The target is a calcium/calmodulin-dependent protein kinase II association domain from Pseudomonadota.

Target sequence: MKRNLAERAQQLQGPRYRGARSTLVNWTEAVAAGQIEGILKLYAPDAVLVPTLSNEIVFSEDDRRRYFEFFLSDGVPSCEIKRDEVRIDQQNSTVLIGGIYCFVFPRKSGVEKVPARFLFTFEEFGTRWLITGHHSSRCV

Starting nanobody, numbered sequentially: QVQLVESGGGLVQPRGSLRLSCAASGFDLSDFTVSWYRQAPGKEREMVSTITAIGGSTNYSDSVKGRFTISRDNAKNTVYLHMNSLKPEDTAVYYCNARDWISSPWGQGTQVTVSS

Backbone model:
């Protein structure tokens, strides 16, 4: 049974959603800026990354750094969120955002678009919302 | 055991064509940036062509642009170098390199000889 529209609209105006959404937006901006440290600071120290360009699970901060250095090494894309859905767990202050984003790479002849599926989890740490889980895979 | 194996080299006449293959075993090549390099006797290894991990963008050295084409077949876990309009100057051992965020394995090379 789907949640009613009034309850969902109220959750999307709450501080949990705004905090998690802000971190997601900051993530897309850090990627587009090619700023490795800007990306890494958005992840919790023990965050789990299951990334597009690896069959390995990326768990440590050092491995996340190496992964994003590789991801950005052949060009810095913009990242456009095309569609998303959100789940908010108010009891544990956890937000899940899943959807489709598209990486847009500038190339010699136009642009190259790489759509991917994503799932992020966020938790509140002090005054900040950090990514605790991130899965990304190429669209079929 | 992680391996890259090049094949398809050989002796060919000028203006001839060859297709080199770089086949991966023990790992999935689809998430790697793959480059072809070549090394002629007494010279340093030089980049020939690259195909990126994400998006599949290609790049070529000036000496091979318009004559060589790099392509990727993820179903066969293989990257190809299609070489056309071959010249004696293309004579070299051709090496395949794959890199991702963890590793950068190399193949053992395949000899291409273009006779005059």
């Amino acid at each position: 049974m789907k949640r009613n529209l009034a309850e969902r609209a109220q959750q999307l105006q709450g501080p949990r959603y705004r905090g998690a959404r802000s971190t997601l937006v900051n993530w897309t901006e850090a990627v587009a800026a090619g700023q490795i440290e800007g990306i890494l600071k958005l992840y919790a120290p023990d965050a789990v990354l299951v990334p597009t360009l690896s069959n390995e699970i990326v768990f440590s901060e050092d491995d996340r750094r190496r992964y994003f250095e590789f991801f950005l090494s052949d060009g810095v894309p913009s990242c456009e969120i095309k569609r998303d859905e959100v789940r908010i767990d108010q009891q544990n202050s956890t937000v899940l955002i899943g959807g489709i984003y598209c990486f847009v790479f500038p190339r010699k002849s136009g642009v190259e678009k790489v759509p991917a599926r994503f799932l992020f989890t966020f938790e509140e740490f002090g005054t900040r919302w950090l990514i605790t889980g991130h899965h990304s895979s190429r669209c079929v | 055991q992680v391996q890259l194996v090049e094949s398809g080299g050989g002796l060919v006449q000028p203006r001839g064509s060859l297709r080199l293959s770089c086949a991966a075993s023990g790992f999935d090549l689809s998430d790697f940036t793959v480059s072809w390099y070549r090394q002629a006797p007494g010279k340093e290894r030089e980049m020939v062509s690259t195909i990126t991990a994400i998006g599949g963008s290609t790049n070529y050295s000036d000496s091979v642009k318009g004559r060589f084409t790099i392509s990727r077949d993820n179903a066969k876990n293989t990257v190809y170098l299609h070489m056309n309009s071959l010249k004696p100057e293309d004579t070299a051992v051709y090496y395949c390199n794959a890199r991702d965020w963890i590793s950068s394995p190399w193949g053992q090379g395949t000899q291409v000889t273009v006779s005059s």

All structures and outcomes here come from computation, not from experiment.

What happens when the binder's CDR3 takes R to F at position 99 and D to I at position 100?

Predicted binding is greatly reduced, and the starting design remains the running best. The mutations remove R99's hydrogen bond to target S73 and salt bridge with D74, and replace the aspartate resting on target F70. The candidate cannot be placed reliably, so its new contacts are unknown.

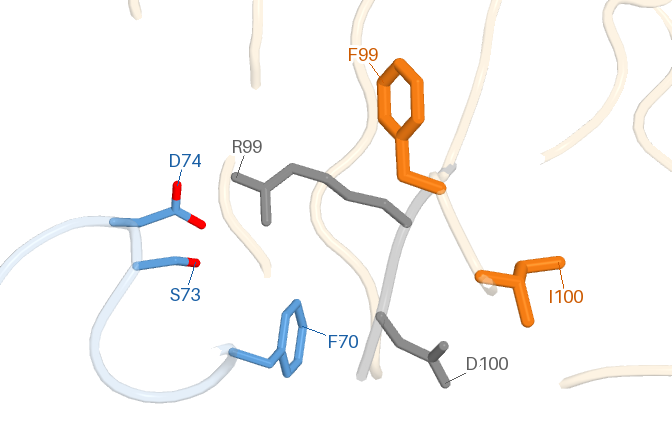
R to F at position 99 and D to I at position 100 are overlaid on the earlier pose, with old side chains gray, new ones orange and target F70, S73 and D74 blue. The close-ups each come from a single predicted structure, whose polar contacts are dashed; the discussion ignores those that don't recur across predictions.

What about D to I at position 31, in CDR1, with R to K at position 99?

Predicted affinity is higher, making this the running best. Binder I31 gives up aspartate's salt bridge with target R138 but extends its packing from L53 to S54 and N55. Binder K99 only grazes target F70, so arginine's bonds to S73 and D74 appear dispensable. Neither mutation can be credited alone.

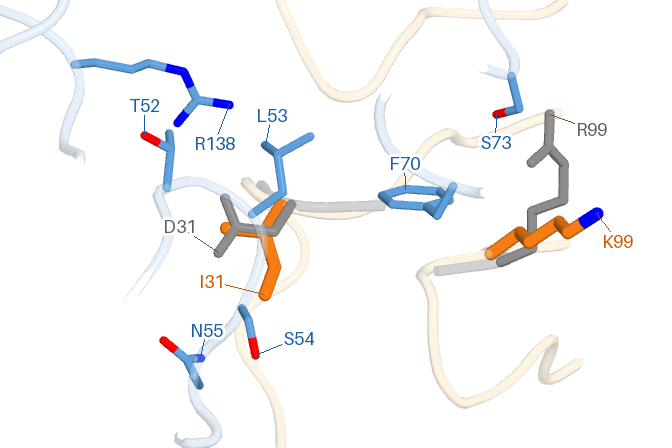
D to I at position 31 and R to K at position 99 appear with target L53, S54, N55, F70 and R138.

How does S to K at position 57, in CDR2, fare?

It is computed to be unfavorable and is dropped. Lysine lies against target R107 as serine does, perhaps bringing positive charges too close. Elsewhere, binder T33 loses its hydrogen bond to target D74, and binder W101 and I102 lose backbone bonds to target R66.

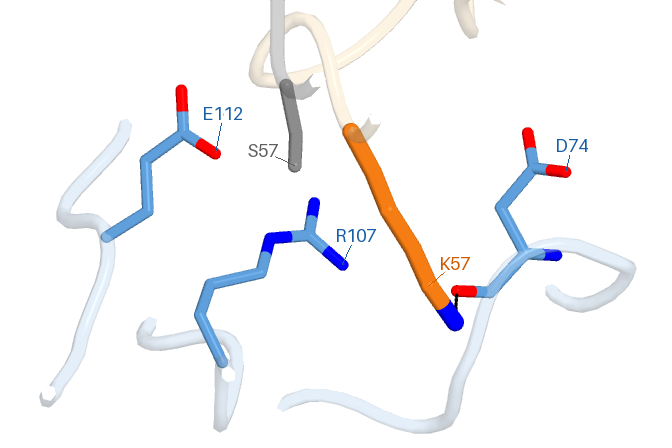
S to K at position 57 is shown near target D74, R107 and E112.

What does D to E at position 100 do?

The candidate is far less likely to bind, by the model, and is set aside. Aspartate sits against target F70, whereas glutamate yields no dependable binding arrangement. Since the charge is the same, side-chain length or shape probably matters here.

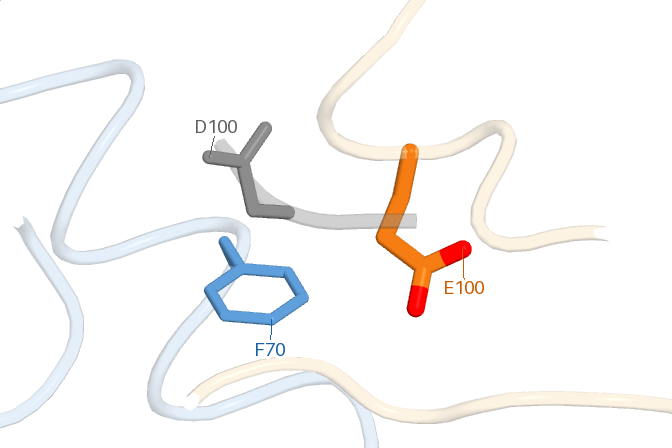
D to E at position 100 is overlaid on the earlier pose beside target F70.

And T to S at position 52, in CDR2?

Predicted binding is improved, and serine is carried forward. Threonine merely rests against target D74, while serine hydrogen-bonds to it, and binder T33's bond to D74 disappears. Removing the methyl group may let the hydroxyl approach the carboxylate more easily.

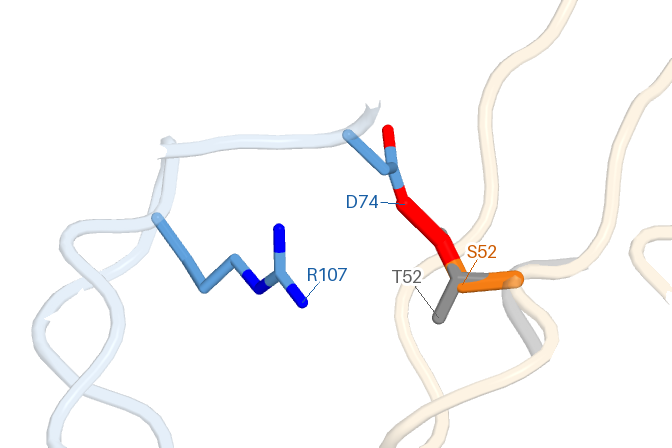
T to S at position 52 appears with target D74 and R107.

What follows from G to D at position 56, in CDR2, and W to F at position 101, in CDR3?

This is expected to be a much weaker binder, so neither stays. Binder D56 keeps a backbone bond to target E112 but puts a like charge nearby. Phenylalanine still contacts tryptophan's target neighbors, including V58, Y67 and F70, but lacks its hydrogen bonds to S54 and R66. Binder I31 also leaves target N55. Either mutation could be responsible.

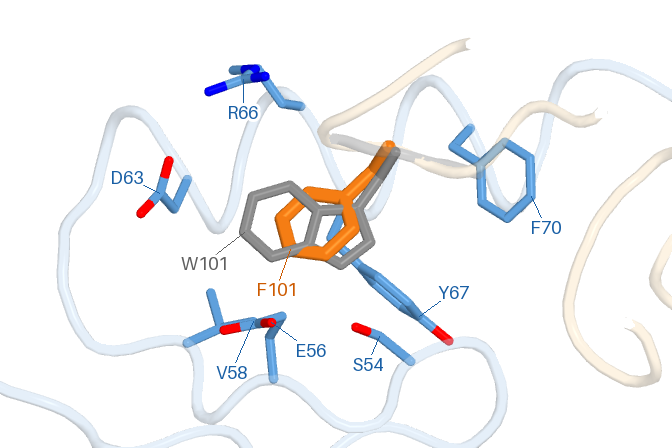
W to F at position 101 is shown among target S54, V58, D63, R66, Y67 and F70.

How about I to L at position 31 with D to E at position 100?

Predicted affinity is far lower, and the running best stands. Binder I31's packing on target L53, S54 and N55 and binder D100's on target F70 give way to an uncertain placement. Glutamate is already damaging alone, so little can be learned about leucine.

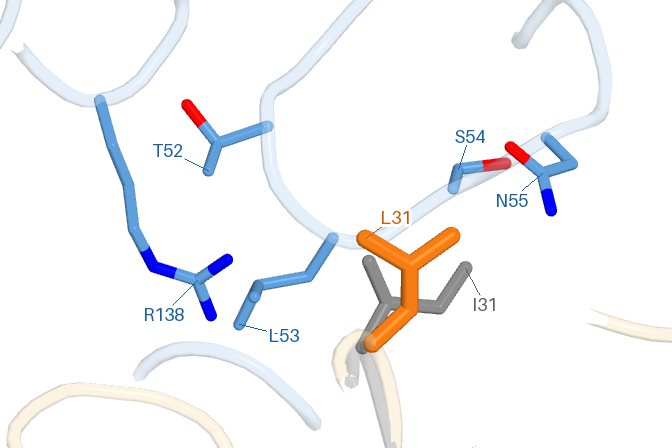
I to L at position 31 is overlaid on the earlier pose near target L53, S54 and N55.

What comes of G to E at position 55, in CDR2?

Predicted binding is reduced, so the mutation is discarded. Glycine only brushes target E112 and V114, while glutamate forms a salt bridge with target R107 and presses against E112. Crowding acidic side chains together may cost more than the bridge returns.

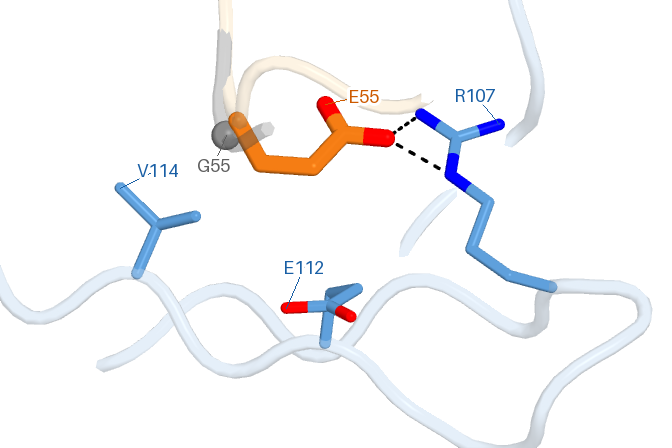
G to E at position 55 appears with target R107, E112 and V114.

What about G to T at position 55 with I to K at position 102, in CDR3?

The pair is computed to be favorable and joins the running best. Binder T55 hydrogen-bonds to target D74, R107 and E112 and touches F105, suggesting that a neutral hydroxyl suits this patch of mixed charge. Binder K102 keeps isoleucine's contact with target E56 and adds a salt bridge to it, though the backbone bond to R66 goes. Binder I54 shifts from target V114 toward F70 and D74, while binder A53 leaves target L53 and F70. Each mutation's share of the gain is unknown.

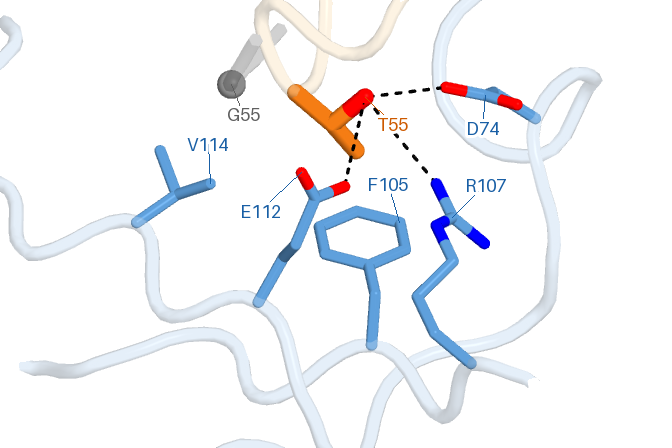
G to T at position 55 is shown with target D74, F105, R107 and E112.

How do A to V at position 53 and I to L at position 54, both in CDR2, fare?

By the model, the candidate is much less likely to bind, and it is not kept. Valine retains the backbone bond to target R138 and adds packing on L53 and F70. Leucine still meets target L53, F71 and F105 but loses isoleucine's contacts with F70 and D74 and its backbone bond to R138.

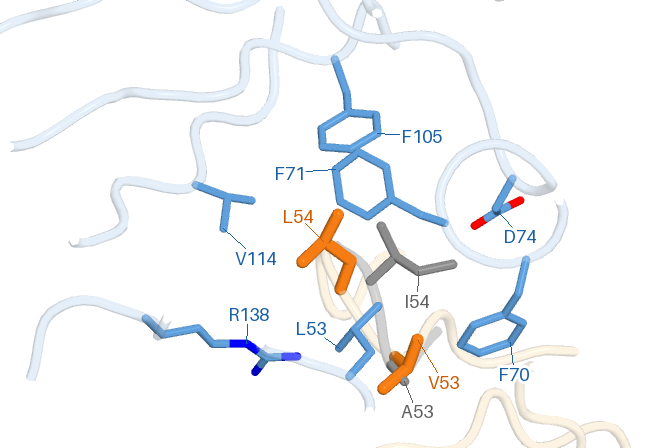
A to V at position 53 and I to L at position 54 appear among target L53, F70, F71, F105 and R138.

And A to V at position 53 alone?

Predicted binding is essentially unchanged, and alanine stays. Valine again gains target L53 and F70, while binder D100 loses its contact with F70. This points to leucine as the main problem in the previous candidate, perhaps because isoleucine's branching fits that hydrophobic patch better.

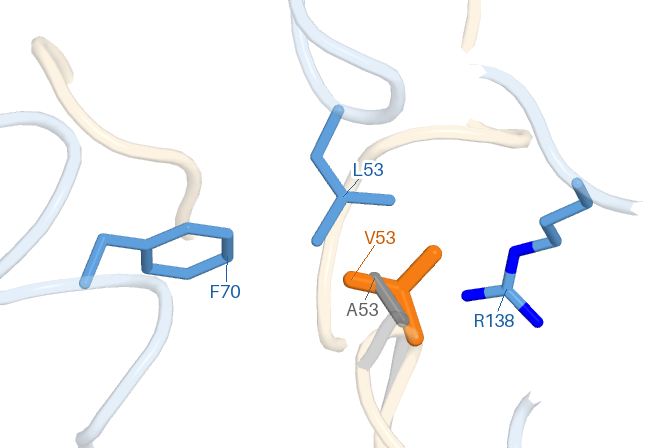
A to V at position 53 is shown beside target L53, F70 and R138.

What happens with D to T at position 28, in CDR1, and S to P at position 57?

Predicted affinity is lower, and both are dropped. Either residue at position 28 barely reaches target N55. Proline trades the hydrogen bond that serine now makes with target E112 for a backbone bond to R107. Binder I54 slips from target F70 and D74 toward V114, although binder S52 and A53 gain packing. Proline may reshape the loop, but its effect is not isolated.

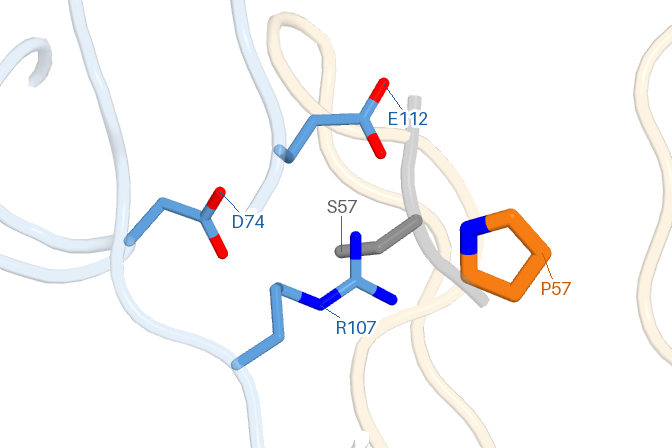
S to P at position 57 appears with target D74, R107 and E112.

What do S to A at position 52 and D to Q at position 100 bring?

They are computed to be strongly unfavorable, leaving the running best in place. Alanine lacks serine's hydroxyl for bonding to target D74, and glutamine lengthens and neutralizes the side chain beside target F70. Both could matter, but the modelled complex is too uncertain to tell.

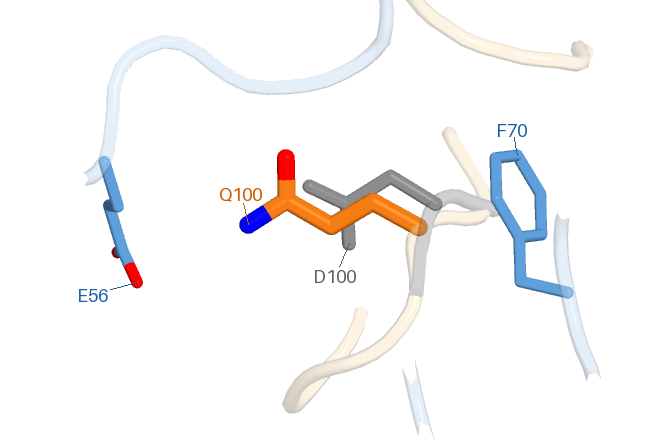
D to Q at position 100 is shown near target E56 and F70.

How about A to S at position 53 with T to G at position 55?

Predicted binding is sharply reduced, and neither is retained. Serine keeps the backbone bond to target R138 and touches F70. Glycine forfeits threonine's hydrogen bonds to target D74, R107 and E112, and binder I54 again leaves target F70 and D74. The missing bonds are a plausible cause, though serine may contribute.

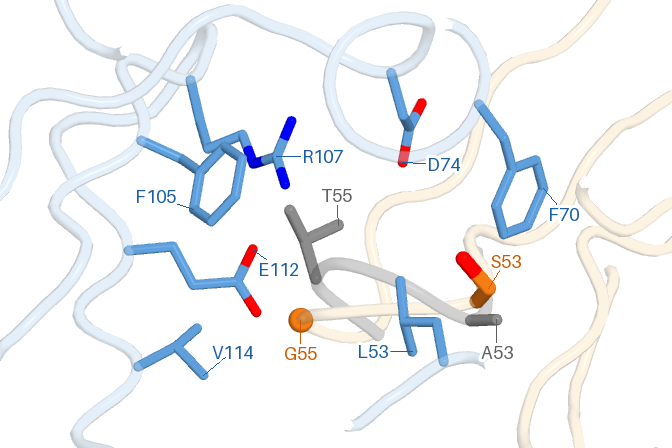
A to S at position 53 and T to G at position 55 appear with target F70, D74, F105, R107 and E112.

What results from T to I at position 33, in CDR1, and T to L at position 55?

A much weaker binder is expected, so both threonines stay. Isoleucine firms up a marginal contact with target F70. Leucine packs against threonine's target partners, but the hydrogen-bond network shrinks to a backbone bond with D74. Binder A53 also loses its bond to target R138. Extra packing seems a poor substitute for these polar contacts, although either mutation may be at fault.

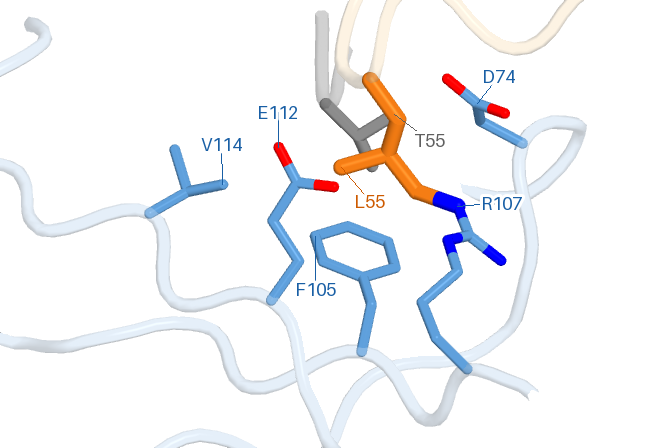
T to L at position 55 is shown among target D74, F105, R107 and E112.

What does A to G at position 53 do?

Predicted affinity is much lower, and alanine is kept. The backbone bond to target R138 survives, binder I31 loses target N55, and binder S57 gains a hydrogen bond to target R107. These small shifts do not explain the drop; glycine may make the loop too flexible.

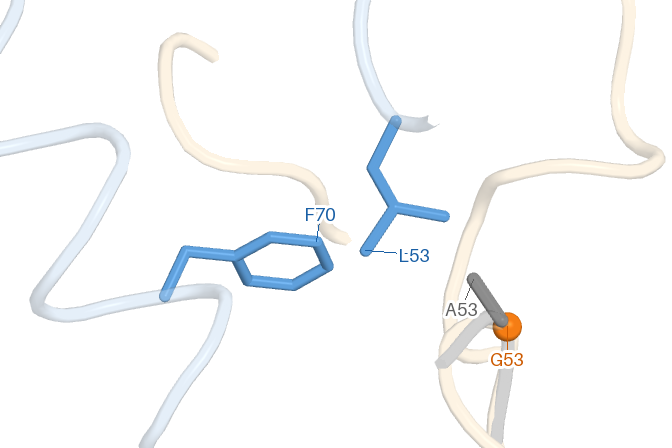
A to G at position 53 appears beside target L53 and F70.

How do T to E at position 33 and W to F at position 101 fare?

The model finds this candidate far less likely to bind, and it is set aside without a trustworthy placement. Glutamate would bring charge near target F70, and phenylalanine lacks tryptophan's ring nitrogen for bonding to target S54. Their effects cannot be separated.

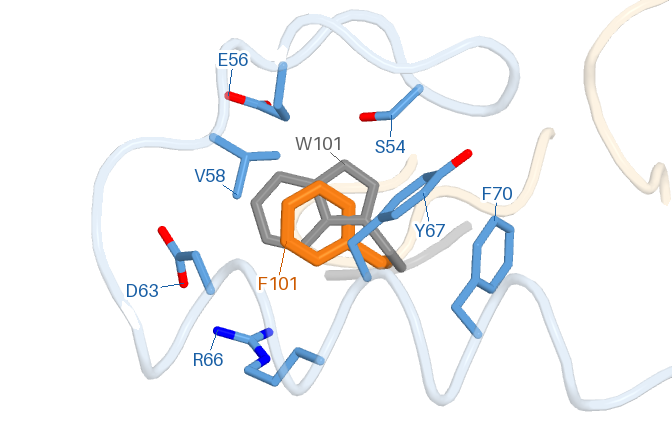
W to F at position 101 is shown with target S54, V58, R66, Y67 and F70.

Which design is best overall?

It carries D to I at position 31, T to S at position 52, G to T at position 55, R to K at position 99 and I to K at position 102. Its predicted binding is greatly improved over the start, and its interface is modelled with confidence.

Final sequence: QVQLVESGGGLVQPRGSLRLSCAASGFDLSIFTVSWYRQAPGKEREMVSTISAITGSTNYSDSVKGRFTISRDNAKNTVYLHMNSLKPEDTAVYYCNAKDWKSSPWGQGTQVTVSS

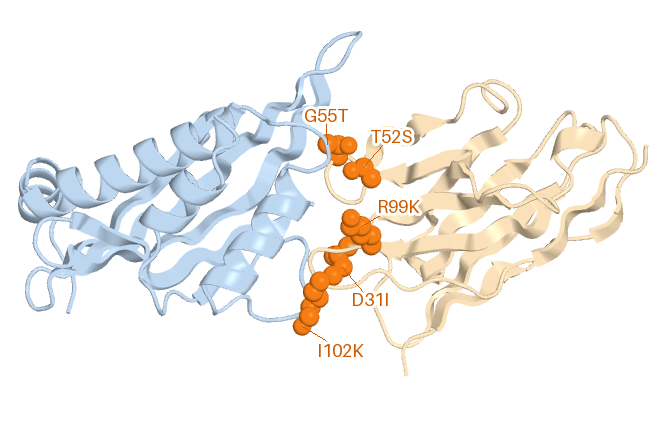
The final complex shows the target in pale blue and the binder in pale orange, with mutated side chains as orange spheres.

What does this target want from a binder?

The predictions favor hydrophobic anchors supported by small polar residues. Binder W101 spans target V58, R66, Y67 and F70 while bonding to S54. Binder I54 fits against target L53, F70, F71 and F105, and binder I31 covers target L53 through N55. Hydroxyls at binder positions 52, 55 and 57 suit the charged cluster of target D74, R107 and E112, and lysine at position 102 complements target E56. Position 100 does best with aspartate, and position 53 accepts alanine or valine.

The predictions disfavor glutamate at binder position 55 or 100, lysine at 57, glycine at 53 and probably leucine at 54. Phenylalanine at 101, leucine at 55 and proline at 57 also look risky, though each appears only alongside another mutation.